The target is an antibiotic biosynthesis monooxygenase from Pseudomonadota, possibly a single domain of the full protein. The binder settles on a patch of it where a helix lined with small, greasy side chains runs beside a β-strand. The middle of the patch is oily. Its rim is charged, mostly by arginines, with an acidic residue at one edge. A binder therefore has two jobs here: to cover the greasy middle, and to deal with the charge around it.

The binder is a nanobody, numbered here sequentially along the chain. Structures and binding changes alike were computed, and no measurement has confirmed them.

Target sequence: MVKVIAVLTAQEGHEEKLFEALKSVIEPTRAEPGCFHYDLYRDPKTPTRFVFDEAWESAEHLAAHARSAHLTAMREATKDILASREVFVLDRAS

Starting nanobody: QVQLVESGGGLVRPGGSLRLSCAASGSIASMLSMGWYRQAPGKQRELVARIFIGGIIDYADSVKGRFTISRDNAKNAVYLQMNSLKPEDTAVYYCNALDLLAPNGDYWGQGTQVTVSS

The two are predicted to dock like this:
């Protein structure tokens, strides 16, 4: 199992546009081979911050996801409205 | 943007060795994977080896036991040690970086030619 936390920060004023783009990949991603879960969170204290909580069967499945048509389209649609992004690939510690 | 530049290709006899290097213009520490692909004339580009950010390494069956991939995040570099080279290994070898959130997803180098011939 490969655990992923992805943190995406919208540029100020673009929070809702980013949110719509991120929502668009949820159902296609959940349908991918090896997707255990794929959940989007918003930070109520910092409205520009969004978090994906993901789990994948293998690193190969995660690599296929990174190259998927829906993720490619989302990245293109959001390239000019992101302030920052950070991706963590994690081992379970407990 | 990250630019990738391959080096170390050349002409070698069967059974010989080469070491390919890929220099990145920026940090590779956050890349989901770094890898080597190859393309022979008239064939599709195929995976040779890749190393994921978590340390998992994936090799094509045809190169297992002969090729070794490694990465050095401090130098922003990825290497492919190729031993026991065969004529079938003749191809252009491309460095690849996969970024989960970059607009294009992938960065590719220009390629370096490897020719295995007697």
């Amino acid at each position: 199992m490969v655990k992923v936390i992805a943190v995406l920060t919208a540029q100020e004023g673009h929070e809702e546009k980013l949110f719509e783009a991120l929502k668009s990949v949820i159902e296609p991603t959940r349908a991918e081979p090896g997707c255990f879960h794929y959940d989007l969170y918003r930070d109520p204290k910092t409205p520009t911050r969004f978090v994906f909580d993901e789990a994948w069967e293998s690193a190969e499945h995660l690599a296929a996801h990174a190259r998927s048509a829906h993720l490619t389209a989302m990245r293109e649609a959001t390239k000019d409205i992101l302030a920052s992004r950070e991706v963590f690939v994690l081992d379970r510690a407990s | 943007q990250v630019q990738l530049v391959e080096s170390g290709g050349g002409l070698v006899r069967p059974g010989g060795s080469l070491r390919l290097s890929c220099a990145a213009s920026g940090s590779i520490a956050s890349m989901l994977s770094m890898g080597w692909y190859r393309q022979a004339p008239g064939k599709q580009r195929e995976l040779v080896a890749r190393i994921f950010i978590g340390g998992i390494i994936d090799y094509a069956d045809s190169v297992k036991g002969r090729f070794t991939i490694s990465r050095d995040n401090a130098k922003n570099a990825v290497y492919l040690q190729m031993n026991s080279l065969k004529p079938e290994d003749t191809a252009v070898y491309y460095c690849n970086a996969l970024d989960l959130l970059a607009p294009n997803g992938d960065y590719w180098g220009q390629g370096t030619q490897v020719t295995v011939s007697s």

In the starting model, L98 in CDR3 lay against target A63, A66 and R67, with L100 and L101 beside it reaching V87. From CDR2, F52 covered A59 and A63, and I53 met V89. L32 in CDR1 rested on L62. Target R67 was the polar hub: binder Y37 and N96 hydrogen-bonded to it, D106 formed a salt bridge with it, and R50 sat close by with the same charge.

## R50M

The first mutant replaced R50 in CDR2 with methionine. The arginine had sat near target R67, like charge facing like. The R50M variant probably binds the target about equally well, so the working design stayed as it was. In the model, M50 lay against A63, while F52 and I56 gained contact with V89 and some CDR3 packing was lost. Removing a repulsion may have been offset by those losses.

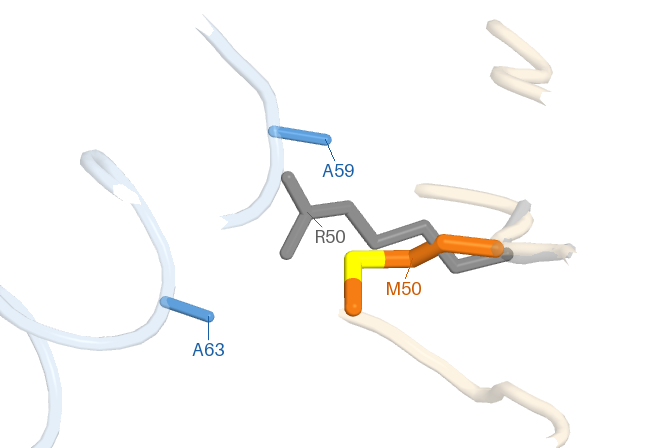
Close-up of R50M, with the old binder laid onto the new pose: old side chain gray, new one orange, target residues A59 and A63 blue. Throughout, dashed lines are the polar contacts of just the one model drawn; the text goes by what most predictions agree on, which may be fewer bonds.

## L98W/N104Q

Two CDR3 changes came together. L98 packed on target A63, A66 and R67; N104 had no lasting partner on the target. It was through L98W/N104Q that the binder was modified, and its predicted affinity fell. The working design was kept. The model could not place the mutant reliably, so there are no new contacts to interpret. Tryptophan's bulk may be too much for a site that leucine already filled, but the pair was not separated.

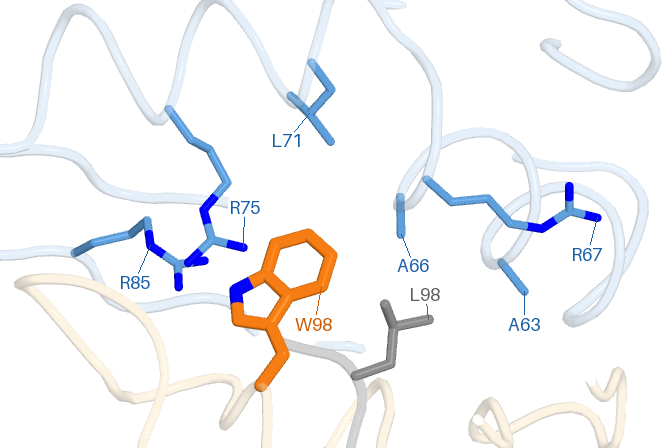
Close-up of L98W, with target residues A63, A66, R67, L71, R75 and R85.

## G55D/A102S

G55 in CDR2 touched nothing steadily, and A102 in CDR3 hydrogen-bonded to target R75 through its backbone. After G55D/A102S, the binder is predicted to bind as before, and the working design did not change. D55 still found no steady partner, and S102 kept the backbone hydrogen bond. That bond does not depend on the side chain, which probably explains why serine was tolerated.

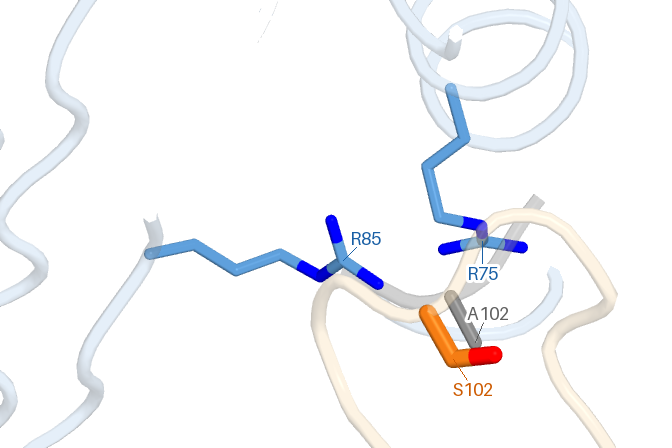
Close-up of A102S, with target residues R75 and R85.

## L32M/D106W

L32 in CDR1 packed on target L62, and D106 in CDR3 held a salt bridge with R67. The L32M/D106W variant is predicted to bind the target less strongly than the working design, which was retained. No trustworthy pose emerged. Tryptophan carries no charge to offer R67, so the lost salt bridge is a plausible cause, though the methionine may have contributed.

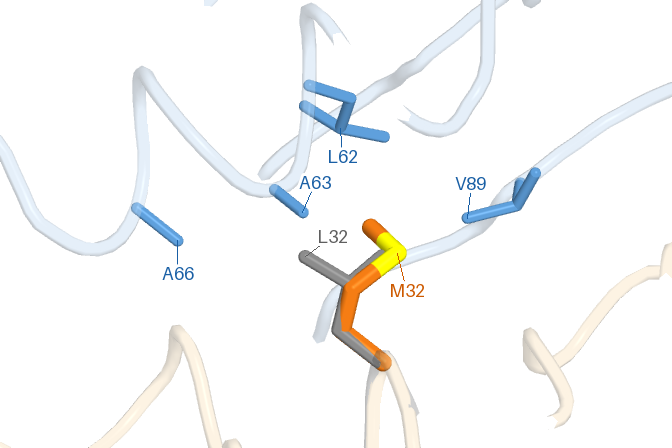
Close-up of L32M, with the variant laid onto the earlier design's pose and target residues L62, A63, A66 and V89.

## L98W/L101E

Tryptophan returned at position 98, this time with glutamate at 101. L98 still covered A63, A66 and R67, and L101 touched target L8, R85 and V87. The L98W/L101E variant probably binds the target worse, and it was set aside. Again the predicted placement was unreliable. Glutamate could in principle pair with R85, but it would also put a charge where a greasy side chain had met L8 and V87. The two effects cannot be told apart here.

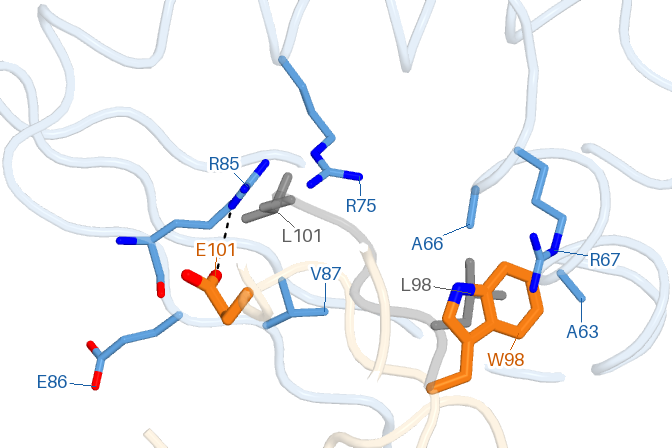
Close-up of L98W and L101E, with target residues A63, A66, R67, R75, R85, E86 and V87.

## F52R/L98P

This mutant altered two hydrophobic contacts at once: F52, which packed on A59 and A63, and L98, which packed on A63, A66 and R67. With F52R/L98P in place, the predicted affinity for the target fell, and the working design stood. The model gave no dependable pose. Arginine is a poor substitute for an aromatic ring over two alanines, and proline is smaller than leucine; either could account for the drop.

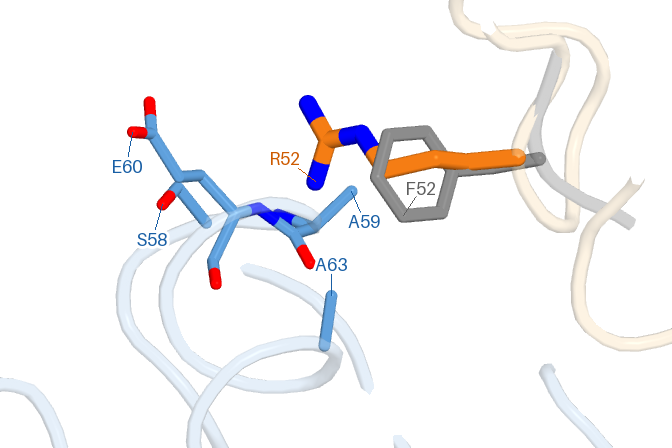
Close-up of F52R, with the variant laid onto the earlier design's pose and target residues S58, A59, E60 and A63.

## I56V

I56 in CDR2 made only glancing contact with target A59. After I56V, the binder is predicted to bind as before, and the working design was left alone. V56 had no steady contact. The model also dropped the hydrogen bonds from Y37 and N96 to R67, and the contact between P103 and K79. Those losses would suggest a weaker binder, so the contacts do not explain the even result. The change itself is small, one greasy side chain for a slightly shorter one.

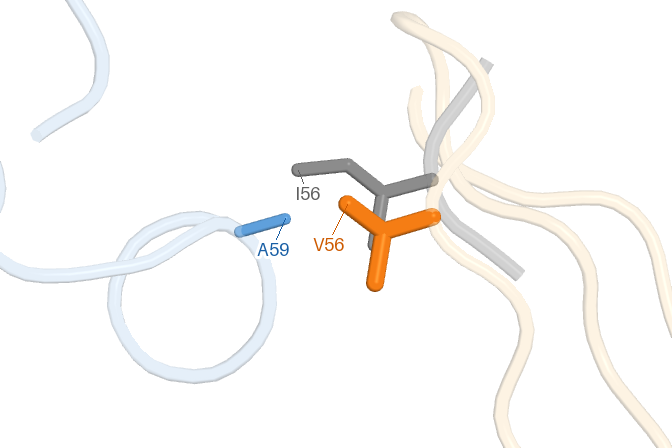
Close-up of I56V, with target residue A59.

## L98K

Here position 98 was changed alone, from the leucine on A63, A66 and R67 to lysine. The L98K variant is predicted to bind the target less strongly than the working design, which was kept. No reliable pose was obtained. With no second change to share the blame, the loss belongs to position 98, probably because lysine brings a positive charge to an oily spot next to R67.

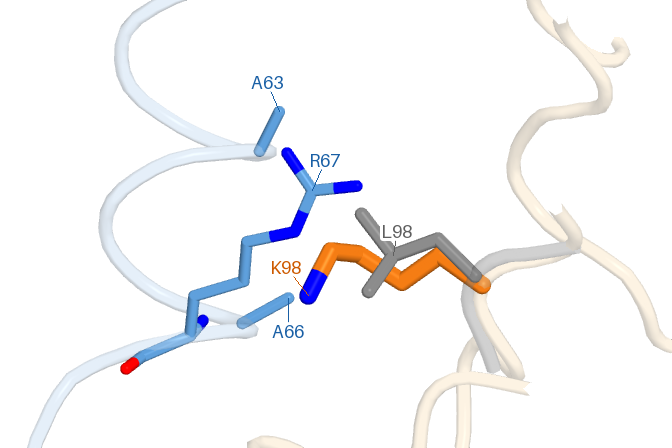
Close-up of L98K, with the variant laid onto the earlier design's pose and target residues A63, A66 and R67.

## L32I/N104D

L32 packed on target L62, while N104 had no steady contact. The L32I/N104D variant probably binds the target better, and it became the new working design. I32 kept the packing on L62. D104 came close to target E76, like charge near like, and F52 lost its contact with A63. None of this clearly accounts for the gain. Isoleucine may simply suit the spot better, but the two changes were never tested apart.

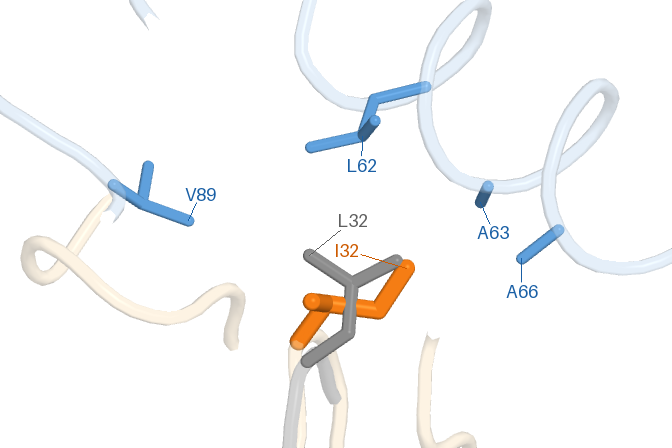
Close-up of L32I, with target residues L62, A63, A66 and V89.

## N96E

N96 in CDR3 hydrogen-bonded to target R67, and the change to glutamate offered that arginine a full negative charge. It was through N96E alone that the binder was modified, and its predicted affinity fell. The working design carried on without it. E96 did form the salt bridge with R67, and binder D99 paired with R85 as well. On contacts alone this looks like an improvement, so they do not explain the result. It is a useful warning that an added salt bridge need not pay.

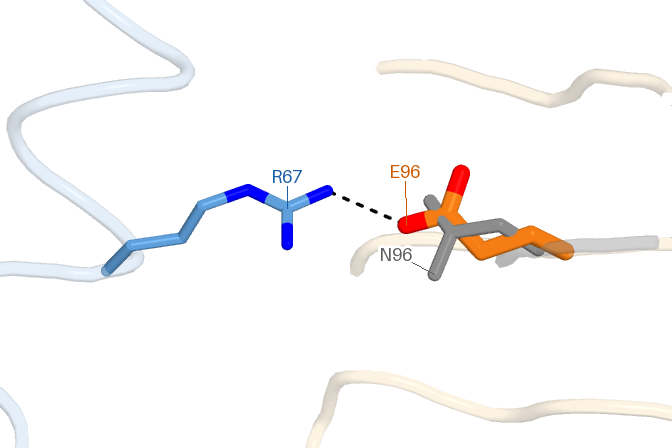
Close-up of N96E, with target residue R67.

## R50F/P103R

R50 sat near R67 with matching charge, and P103 in CDR3 had packed on target K79 in the starting model. After R50F/P103R, the binder is predicted to bind far less tightly, and the working design was unchanged. The pose could not be trusted. Since R50M had been neutral, losing the arginine at 50 is not obviously harmful in itself. An arginine brought toward K79 would add repulsion, which may matter more, though phenylalanine's bulk is not excluded.

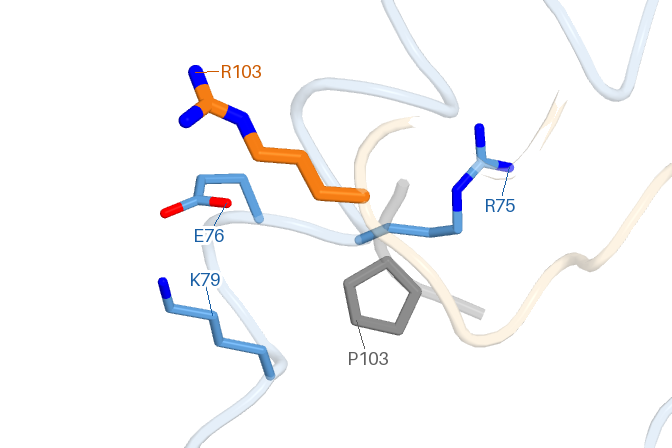
Close-up of P103R, with target residues R75, E76 and K79.

## G54D/L101N

G54 in CDR2 had no steady contact, and L101 touched L8, R85 and V87. The G54D/L101N variant is predicted to bind the target more strongly than the working design, and it took that place. The binder shifted on the surface. The D54 side chain hydrogen-bonded to the backbone of A59 and packed against it; the N101 side chain did the same at V87. The backbone bond from A102 to R75 and the contact between P103 and K79 disappeared. Two polar side chains meeting target backbone probably outweighed those losses, but how much each contributed is unknown.

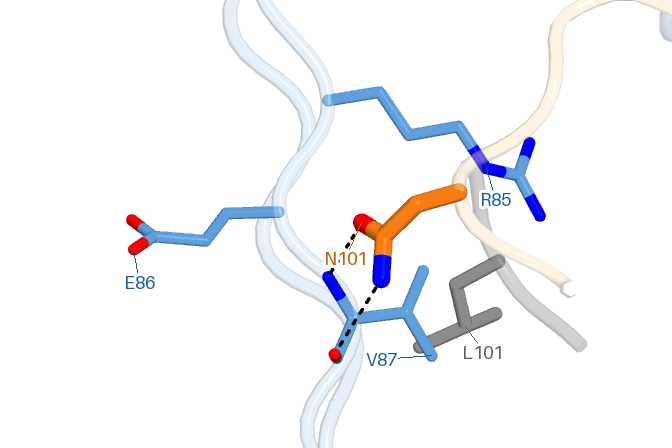
Close-up of L101N, with the old binder laid onto the new pose and target residues R85, E86 and V87.

## I32R/L98E

In the shifted pose, I32 packed on A59, L62 and A63, while L98 still covered A63, A66 and R67. The I32R/L98E variant probably binds the target far worse, and it was not adopted. The model found no reliable placement. Both changes put charge into the greasy center of the interface, the likeliest reason for so large a drop. Glutamate's opposite charge to R67 evidently did not rescue the pair.

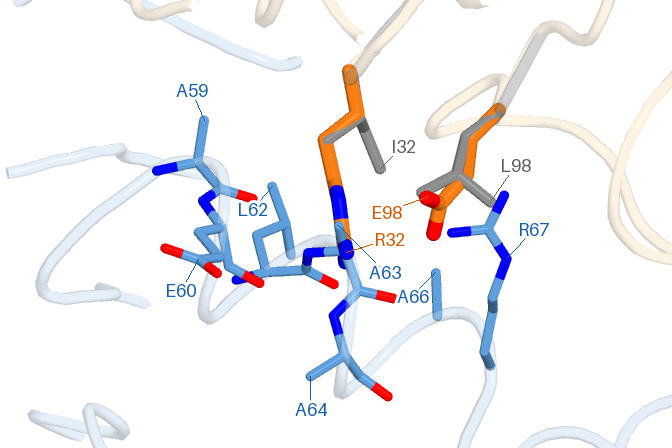
Close-up of I32R and L98E, with the variant laid onto the earlier design's pose and target residues A59, E60, L62, A63, A64, A66 and R67.

## S33D

S33 in CDR1 had no steady contact with the target. With S33D as the only change, the predicted affinity rose by a large margin, and the mutant became the working design. D33 formed a salt bridge with R67. In exchange, D106 let go of R67, I53 left V89, and D54 lost its hydrogen bond to the A59 backbone. The new pairing of opposite charges is the likely source of the gain, and here a single change isolates it.

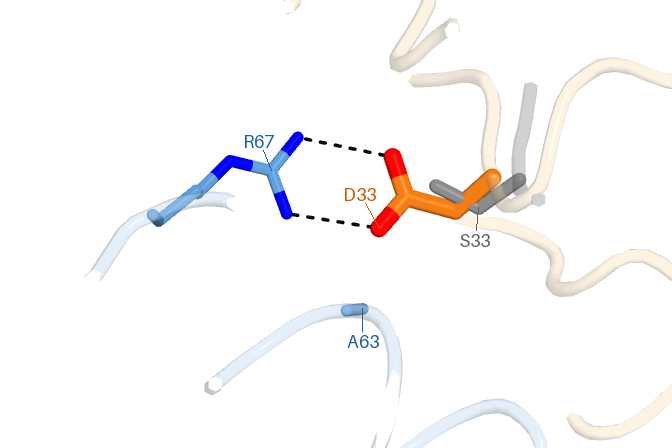
Close-up of S33D, with target residues A63 and R67.

## D33E/I56H

D33 held its salt bridge with R67, and I56 now packed on target E60. After D33E/I56H, the binder is predicted to bind less tightly, and the working design remained. E33 kept the salt bridge, and D106 regained its own with R67, while H56 only grazed E60. Charge at position 33 was therefore preserved. Glutamate's extra length or the lost packing at 56 may be to blame, and the contacts do not decide between them.

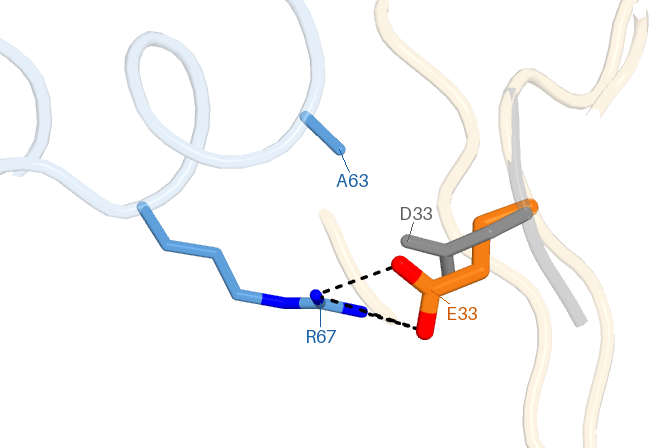
Close-up of D33E, with target residues A63 and R67.

## D33L/D54R

Both aspartates were replaced: D33, paired with R67, and D54, which packed on A59 but sat near E60 with like charge. The D33L/D54R variant is predicted to bind the target far less strongly than the working design, which was kept. R54 found new partners, a salt bridge with D91 and a hydrogen bond to the backbone of L90. L33 made only slight contact with A63 and R67, and F52 lost A63. Leucine cannot answer R67's charge, a probable part of the loss, though R54 may share it.

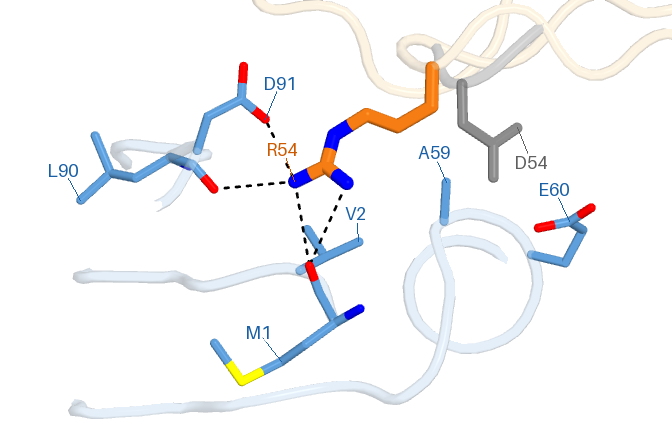
Close-up of D54R, with target residues M1, V2, A59, E60, L90 and D91.

## D33S/D104I

D33 held R67, and D104 had a marginal contact with target R75. The D33S/D104I variant probably binds the target worse, so the working design stood. S33 scarcely met R67, and I104 did no more at R75 than aspartate had. D106 recovered its salt bridge with R67, but I32 and F52 lost contact with A63, and L100 with A66. Losing the charge at 33 is the likeliest cause, consistent with the gain when aspartate was introduced.

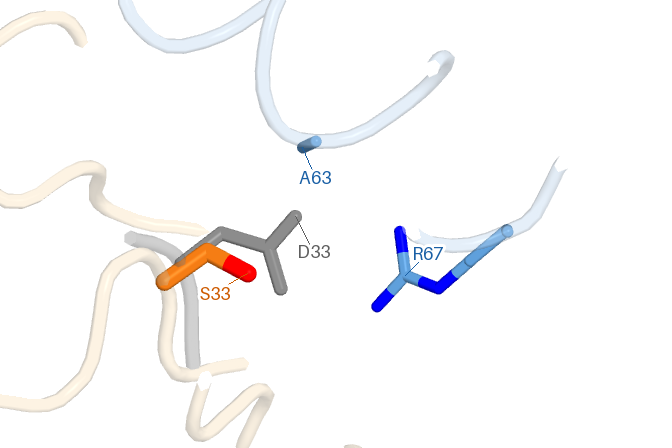
Close-up of D33S, with target residues A63 and R67.

## The design at the end

The best design overall was the one that reached S33D. It differs from the start by L32I, S33D, G54D, L101N and N104D, and is predicted to bind far more strongly than the starting nanobody.

Final nanobody: QVQLVESGGGLVRPGGSLRLSCAASGSIASMIDMGWYRQAPGKQRELVARIFIDGIIDYADSVKGRFTISRDNAKNAVYLQMNSLKPEDTAVYYCNALDLNAPDGDYWGQGTQVTVSS

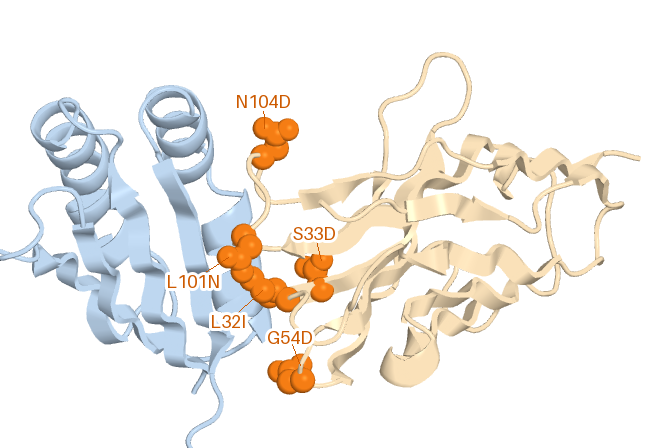
The whole final complex, with the target pale blue, the binder pale orange, and the side chains that differ from the start shown as orange spheres.

## What this target wants from a binder

The predictions favor a greasy core with a few well-placed polar contacts around it. Position 98 should stay leucine, over target A63, A66 and R67. Lysine alone was worse there, and tryptophan, proline and glutamate all appeared in weaker mutants, though always with a second change. Position 32 favors a branched hydrophobic side chain against L62 and A63; isoleucine came in with a gain, while methionine and arginine came in with losses, each time in company. F52 is best left aromatic over A59 and A63, on the evidence of one paired mutant.

Position 33 gives the clearest lesson: aspartate, facing R67. Serine and leucine there went with weaker predicted binding, and so did glutamate, although it kept the salt bridge; each of those came with a second change. More acid around R67 is not automatically better, as N96E showed; asparagine is favored at 96.

At 54 and 101, aspartate and asparagine arrived together, each reaching target backbone, so their credit is shared. Positions 50 and 56 each tolerated a modest hydrophobic swap, and the backbone contact at 102 tolerated serine alongside G55D. What the predictions advise against is charge or excess bulk over the alanines and, more tentatively, extra positive charge near K79.